# Designing a minibinder against a DUF4431 domain-containing protein

The target was a DUF4431 domain-containing protein from Methyloceanibacter.

Target sequence: MKHATWLLSLILMLAASSAQAASCLQANAPGEIAEGRLSLGQFEDAAGRPEQAFILTLPAPACLEGSEETDNIGDVATIHVYALDETLSAALRKFVGKEVQVRGTPFGAHTAHHHAPIMMDISEIDEI

Starting binder sequence: DELLREIFEEEFERILRIAKEVGVIEEDDEEEEERMREHFEKQLEKFLEEVKDVEDEELKIEALKLLMYRLAVQWAPHSDERKRLLAQ

Modelled complex:
């Protein structure tokens, strides 16, 4: 009983350390993972014209690390997700209102069409 | 590097023209145009460093065009149609 309790505590501490050490998404790295509730937000472009964006609301804040100044983002609660692949774009529309896991390439917002501090070009989406 | 930079300039001018035509960059927004150019140029320099030891020129050209497409669609995350037009 003492050994099992001690081992569980050690495993939990290692898991927490690993999660904390890997808490920042790596800018421009493919295959980064984020999870949260997907919604379709209403925004405006630079000319004030309405446009929509898929927003992933995270259960815990995320950060972004990268070599570019714009790719270093402190703790934020939302990611703007989009897809190059039209099948994935359709999946995003289908999963609005759901809890999802996305995999893709994160980067820092840098245009008027970016509606969260962290962007993600997704390669995968799954309902969780 | 000289051929890749020439291809970059040709692709960038095409991308910028289309971006203005589809309205993801306003025709008279010189600051956004300059930000786009600066962003693409920074990514070009990183790309050239990454492929400096690659001997296959055709592979490098195709990789550059793919990079520039992925950069261009960052200006149109909201629209599949605009992403398609930028890819042409």
């Amino acid at each position: 009983m003492k050994h099992a309790t001690w081992l569980l505590s050690l495993i939990l501490m290692l898991a927490a350390s690993s999660a904390q050490a890997a808490s920042c998404l790596q800018a421009n790295a493919p295959g980064e993972i984020a999870e949260g509730r997907l919604s379709l937000g209403q925004f405006e472009d630079a000319a004030g014209r309405p446009e929509q964006a898929f927003i992933l609301t995270l259960p815990a804040p995320a950060c972004l690390e990268g070599s570019e100044e714009t790719d270093n983002i402190g703790d934020v609660a939302t990611i703007h997700v989009y897809a190059l692949d039209e099948t994935l774009s359709a999946a995003l529309r289908k999963f609005v209102g759901k809890e999802v896991q996305v995999r893709g390439t994160p980067f820092g917002a840098h245009t008027a069409h970016h509606h969260a501090p962290i962007m993600m070009d997704i390669s995968e989406i799954d309902e969780i | 590097d000289e051929l890749l930079r020439e291809i970059f300039e040709e692709e960038f001018e095409r991308i910028l023209r289309i971006a203005k035509e589809v309205g993801v960059i306003e025709e008279d927004d010189e600051e956004e145009e300059e930000r786009m150019r600066e962003h693409f140029e920074k990514q070009l320099e990183k790309f050239l460093e990454e492929v400096k030891d690659v001997e296959d020129e055709e592979l490098k050209i195709e990789a550059l065009k793919l990079l520039m497409y992925r950069l261009a669609v960052q200006w149109a995350p909201h629209s599949d149609e605009r992403k398609r037009l930028l890819a042409q």

Every structure and binding outcome described here was predicted by computation, and none was measured.

## Helix 3 and the adjoining loop

Predicted affinity following Gln74Leu turned out far lower than that of the starting binder, which served as the template. Gln74, in binder helix 3, had rested against target Phe107, with a hydrogen bond to target His110 and a backbone hydrogen bond to target His114. The variant could not be placed reliably on the target. Leucine has no polar side-chain group, so it probably left the histidine without a partner.

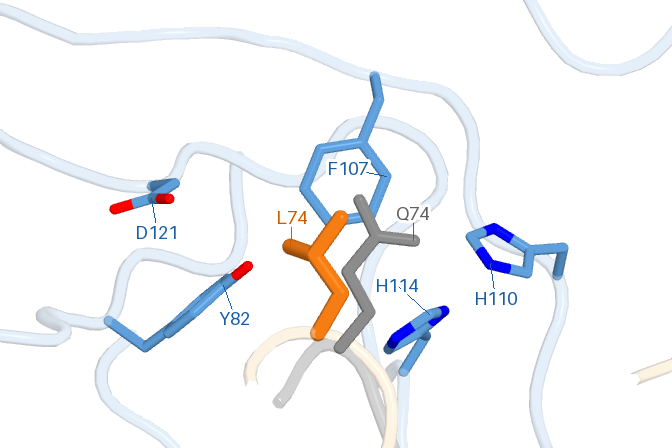
Gln74Leu overlaid on the template pose, with the old side chain in gray, the new one in orange, and target residues including Phe107, His110 and His114 in blue. Here and below, any dashes link polar atoms that lie close in one sampled model; the description keeps to bonds found in a majority of the models.

With Gln74Phe, the computed affinity for the target fell steeply, and again no dependable binding mode emerged. An aromatic ring might in principle stack with target Phe107, but it apparently could not replace the slimmer, polar glutamine.

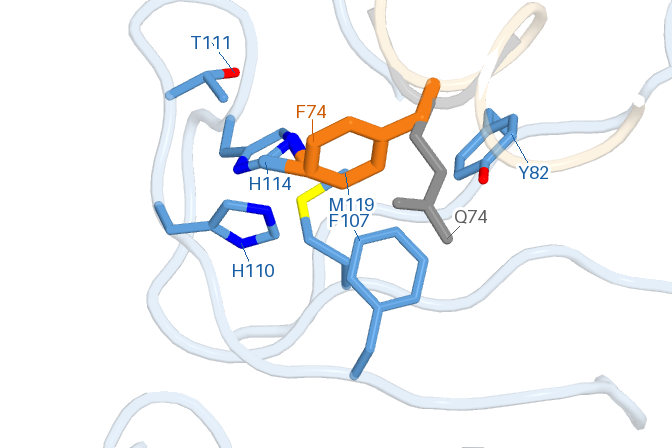
Gln74Phe beside target Tyr82, Phe107, His110 and His114.

The Pro77Phe substitution greatly reduced predicted affinity. Pro77, in the binder loop after helix 3, had nestled against target His80, Tyr82 and His113, whereas the variant had no well-defined position. Proline is compact and restricts the backbone, so phenylalanine may have both crowded the site and loosened the loop.

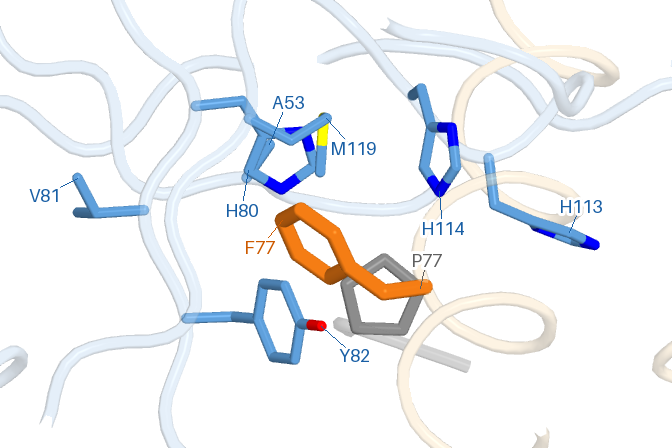
Pro77Phe overlaid on the template pose, among target His80, Tyr82, His113 and His114.

## The flanking helices and the central contacts

The modelled effect of Lys42Tyr/Arg84Lys was to reduce target engagement relative to the template. In binder helix 2, Tyr42 lay against target Glu68, which lysine had only grazed. In helix 4, Lys84 preserved arginine's packing and salt bridge with target Glu86. Elsewhere, binder Trp75 lost contact with target His110, which may have mattered, although neither substitution could be singled out.

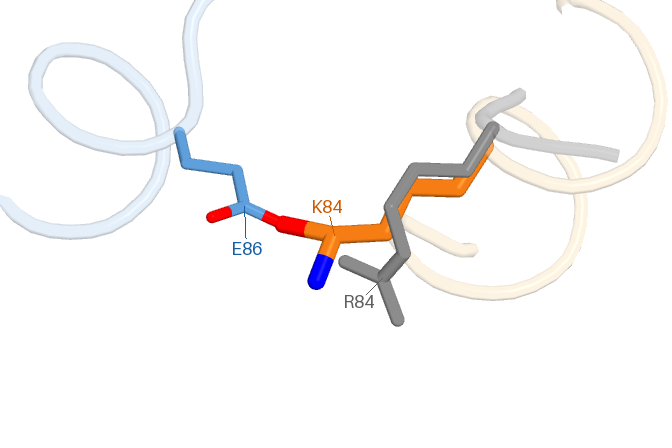
Arg84Lys beside target Glu86.

Once Trp75Met was introduced, the predicted interaction weakened sharply. The helix 3 tryptophan had covered target His110 and Thr111; methionine reached only Thr111, adding a backbone hydrogen bond to it. The binder shifted, bringing its Pro77 against target His114 and Met119, but its Gln74 lost the hydrogen bond to His110 and its Asp80 no longer packed against target Glu86. The broad indole ring probably helped to seat the helix.

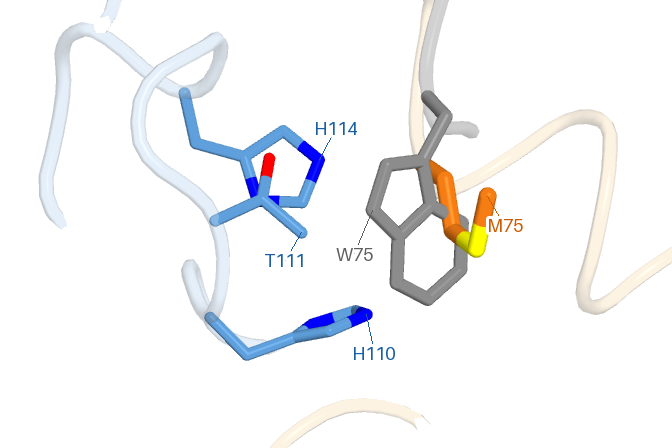
Trp75Met beside target His110, Thr111 and His114.

Carrying Gln43Arg/Pro77Trp, the modelled complex appeared far less stable than the template. The binder docked differently, with Trp77 against target Asp75 and Val76 instead of the aromatic cluster that proline had occupied. In helix 2, position 43 exchanged a glancing contact with target Glu68 for equally faint ones with target Ala19 and Ser23. Excess bulk at 77 was a plausible cause, but the substitutions were not tested separately.

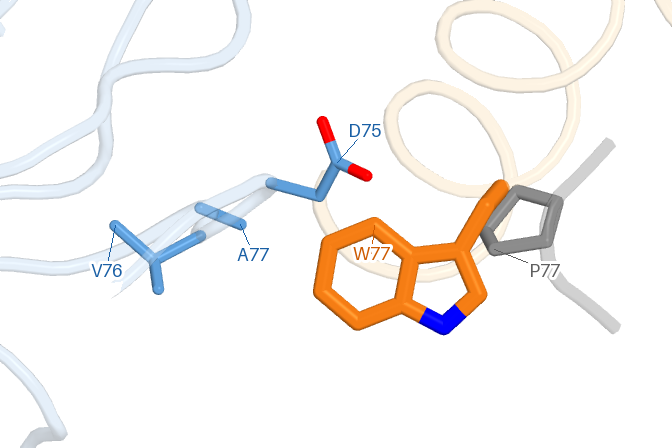
Pro77Trp near target Asp75, Val76 and Ala77, with the template overlaid on the variant's pose.

Computed affinity following Gln74Thr turned out much lower. Threonine nevertheless retained the packing with target Phe107 and the hydrogen bonds to target His110 and His114; only the packing of binder Val24 against target His113 disappeared. The contacts did not explain so large a decline. Taken with leucine and phenylalanine, the result suggested that position 74 needed glutamine's length and shape as well as its polarity.

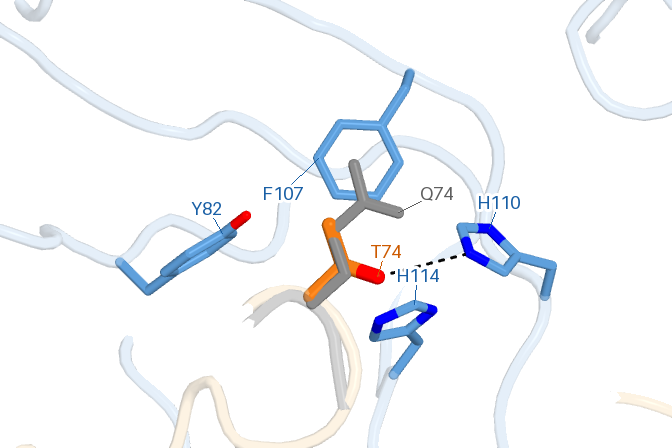
Gln74Thr beside target Tyr82, Phe107, His110 and His114.

With Lys42Ala/Pro77Ile, predicted affinity dropped steeply, and the binder's placement became uncertain. Binder Lys42 had only brushed target Glu68, whereas Pro77 had lain among the target's aromatic rings. Isoleucine is hydrophobic but lacks proline's backbone constraint, which made it the likelier cause, though alanine could have contributed.

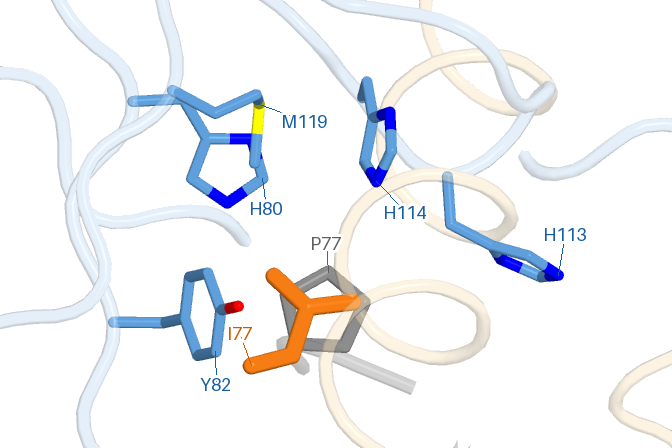
Pro77Ile overlaid on the template pose, among target His80, Tyr82 and His113.

The Asp80Ser substitution reduced modelled affinity. Asp80, in binder helix 4, had formed a salt bridge with target Arg93 and a hydrogen bond with target Ser89, while lying close to the like charge of target Glu86. Serine removed that repulsion but scarcely reached Glu86 or Ser89. Binder Arg84 also lost its salt bridge to Glu86, so the lost polar contacts apparently outweighed any relief. The starting binder remained the template.

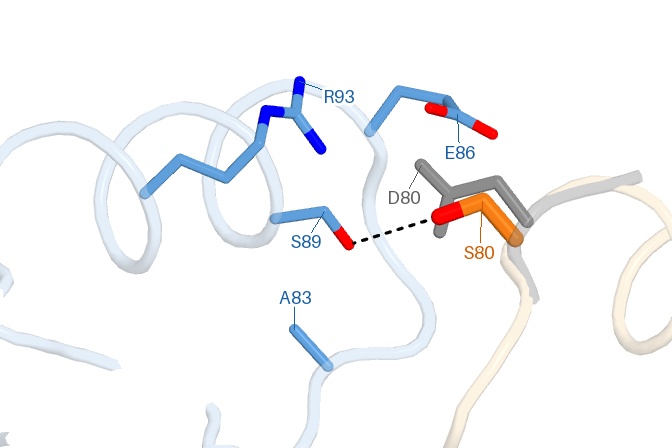
Asp80Ser beside target Glu86, Ser89 and Arg93.

## Around the target's histidines

The predicted effect of His78Asn was to improve target engagement. The binder's loop histidine had simply leaned on target Glu51 and His113. Asparagine formed hydrogen bonds with target Glu51, His80 and the backbone of His113, and packed against target Gln52. Among nearby adjustments, binder Val73 gained contact with target Tyr82, and binder Lys83 traded packing against target Leu84 for a hydrogen bond to the backbone of target Ala83. The smaller amide seemed to fit this polar site more easily than the ring, and the design became the template.

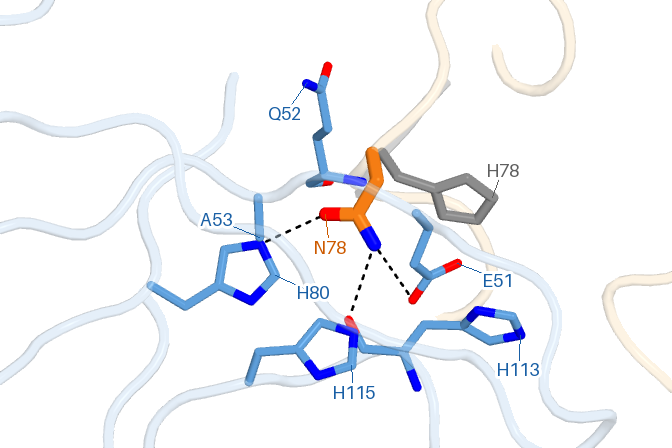
His78Asn among target Glu51, Gln52, His80 and His113.

Once Glu27Pro/His39Phe was introduced, the computed interaction strengthened. Binder loop position 27 had no persistent contact with the target before or after, while Phe39 in helix 2 lay against target His110 as histidine had. Phenylalanine may have offered a better packing surface, or proline may have stiffened the loop, but their contributions could not be separated. Both joined Asn78 in the template.

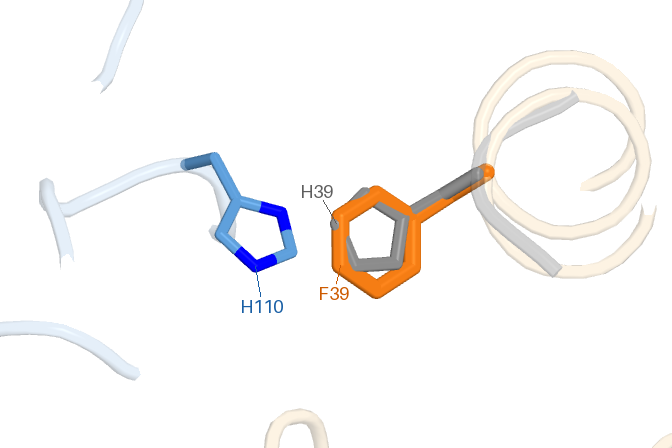
His39Phe beside target His110.

Carrying Pro77Glu, the predicted complex appeared far less stable than the template, in which the proline touched target Tyr82 and His114. No reliable arrangement was found for the variant. Burying a charge against these rings is likely to be costly, although uncharged replacements had also fared poorly, pointing to the loss of proline itself.

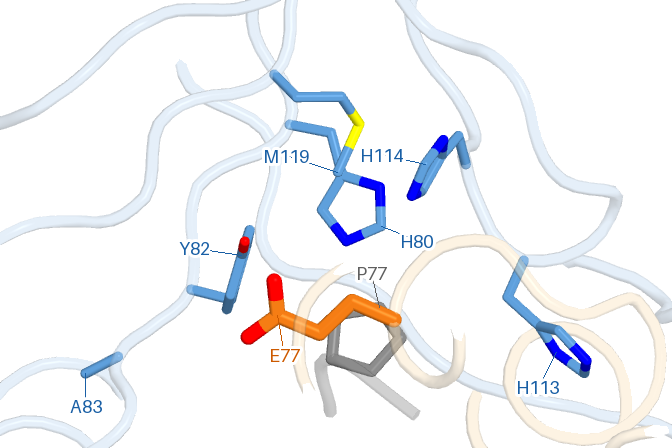
Pro77Glu overlaid on the template pose, near target Tyr82, His114 and Met119.

Predicted affinity following Val24Leu turned out essentially unchanged. This binder loop residue kept its backbone hydrogen bond to target His113 but stopped packing against it, and binder Lys83 lost a hydrogen bond to target Ser89. Neither lost contact seemed essential. The template kept valine.

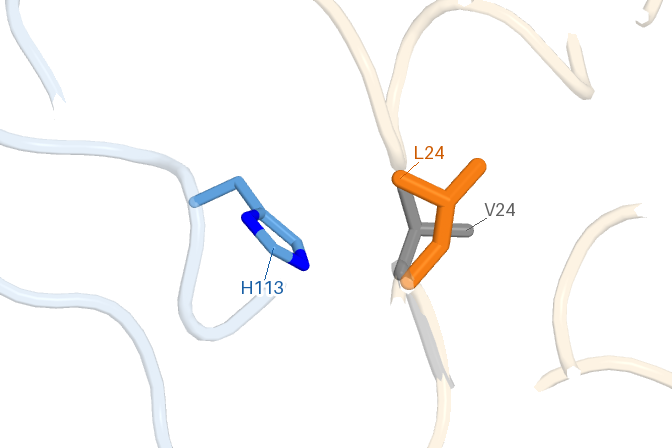
Val24Leu beside target His113.

With Asn78Gly, modelled affinity stayed about where it was. In the current template, Asn78 touched target Gln52 and hydrogen-bonded to target His80, whereas glycine made no lasting contact. The earlier gain at this position may therefore have owed more to removing histidine than to adding hydrogen bonds. Asparagine was retained.

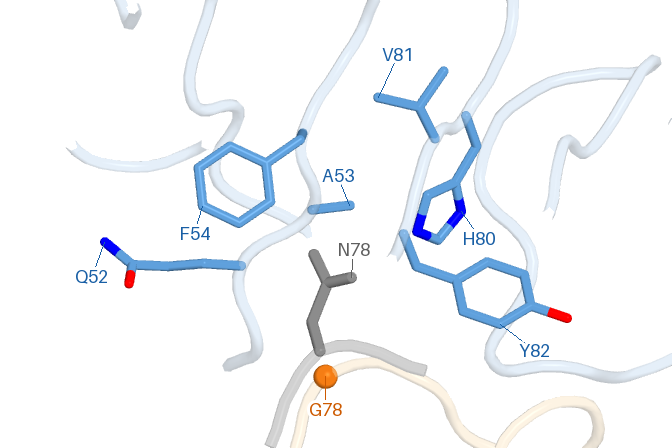
Asn78Gly near target Gln52, His80 and Tyr82.

## The periphery and the central loop

The Glu32Lys substitution greatly reduced predicted affinity. Glu32, in binder helix 2, had made no consistent contact with the target, and the variant could not be docked with confidence, so contacts offered no explanation. Reversing the charge might have disturbed the binder's own structure or its longer-range electrostatics.

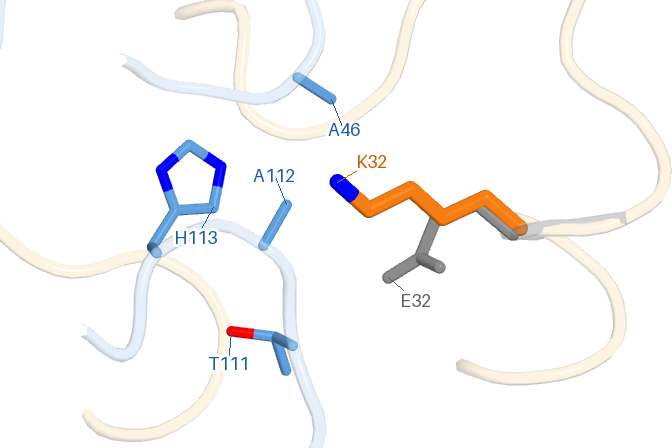
Glu32Lys overlaid on the template pose, with target Ala46, Thr111 and His113.

The computed effect of Arg35Tyr/Pro77Gln was a large reduction in target engagement, with no trustworthy binding mode. Arg35 in binder helix 2 had no regular partner on the target, whereas Pro77 had met target Tyr82 and His114. The result matched every other design lacking that proline, although a role for Tyr35 could not be excluded.

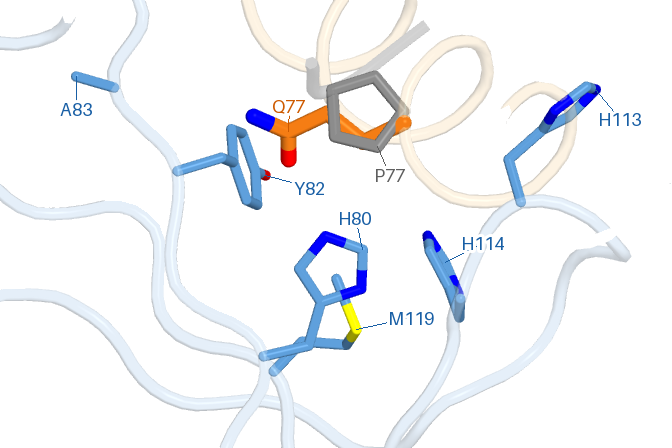
Pro77Gln overlaid on the template pose, near target Tyr82, His114 and Met119.

Once Arg82Phe was introduced, the predicted interaction strengthened. Neither residue at this helix 4 position contacted the target steadily. Binder Val24 even lost its packing against target His113, and binder Arg84 its salt bridge to target Glu86, so the contacts did not account for the gain. Binder Arg82 had approached target Arg49 in the His78Asn design, making relief of charge repulsion one possibility. The substitution was kept.

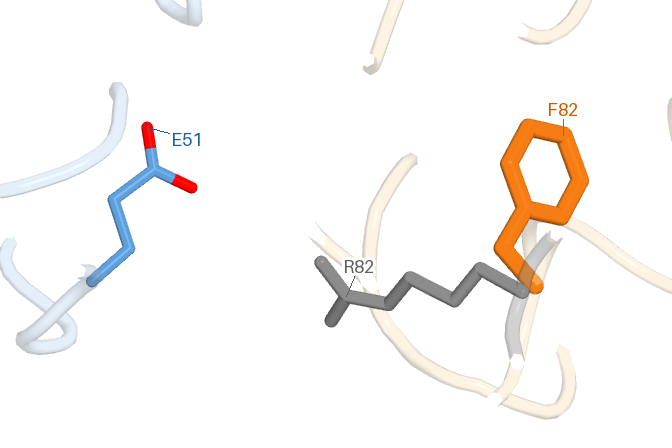
Arg82Phe shown with target Glu51.

## The interface as a whole

The best design carried Glu27Pro/His39Phe/His78Asn/Arg82Phe. It was predicted to bind far better than the starting binder, and its interface was modelled with confidence.

Final binder sequence: DELLREIFEEEFERILRIAKEVGVIEPDDEEEEERMREFFEKQLEKFLEEVKDVEDEELKIEALKLLMYRLAVQWAPNSDEFKRLLAQ

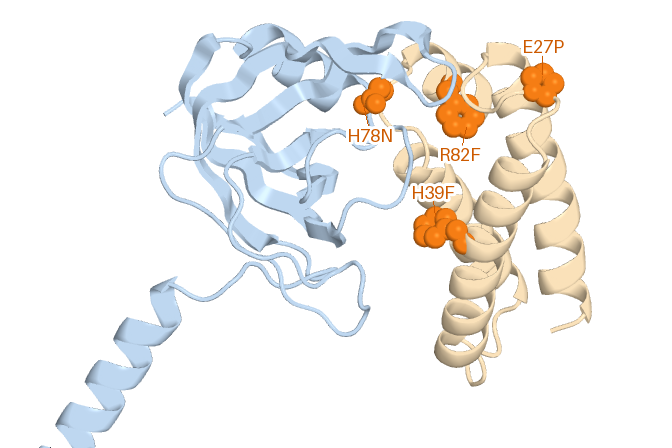
The final complex, with the target in pale blue, the binder in pale orange, and side chains that differ from the start as orange spheres.

The predictions favored a binder centered on Gln74, Trp75 and Pro77: a long polar amide against target Phe107 and His110, a broad aromatic ring over target His110 and Thr111, and a compact, rigid residue against target Tyr82 and His114. They also favored an acid at binder position 80, facing target Arg93, and a small residue such as asparagine or glycine at 78. Binder Phe82 was preferred to arginine, and Pro27 and Phe39 were favored as a pair.

In the final model, binder Tyr69, Arg70 and Val73 surrounded target Leu84, binder Glu26 paired with target Arg49, and binder Lys42 and Lys46 paired with target Glu68, although none of these was tested alone. The predictions argued against replacing binder Gln74, Trp75 or Pro77, exchanging Asp80 for serine, or reversing the charge of Glu32, even though that residue made no steady contact with the target.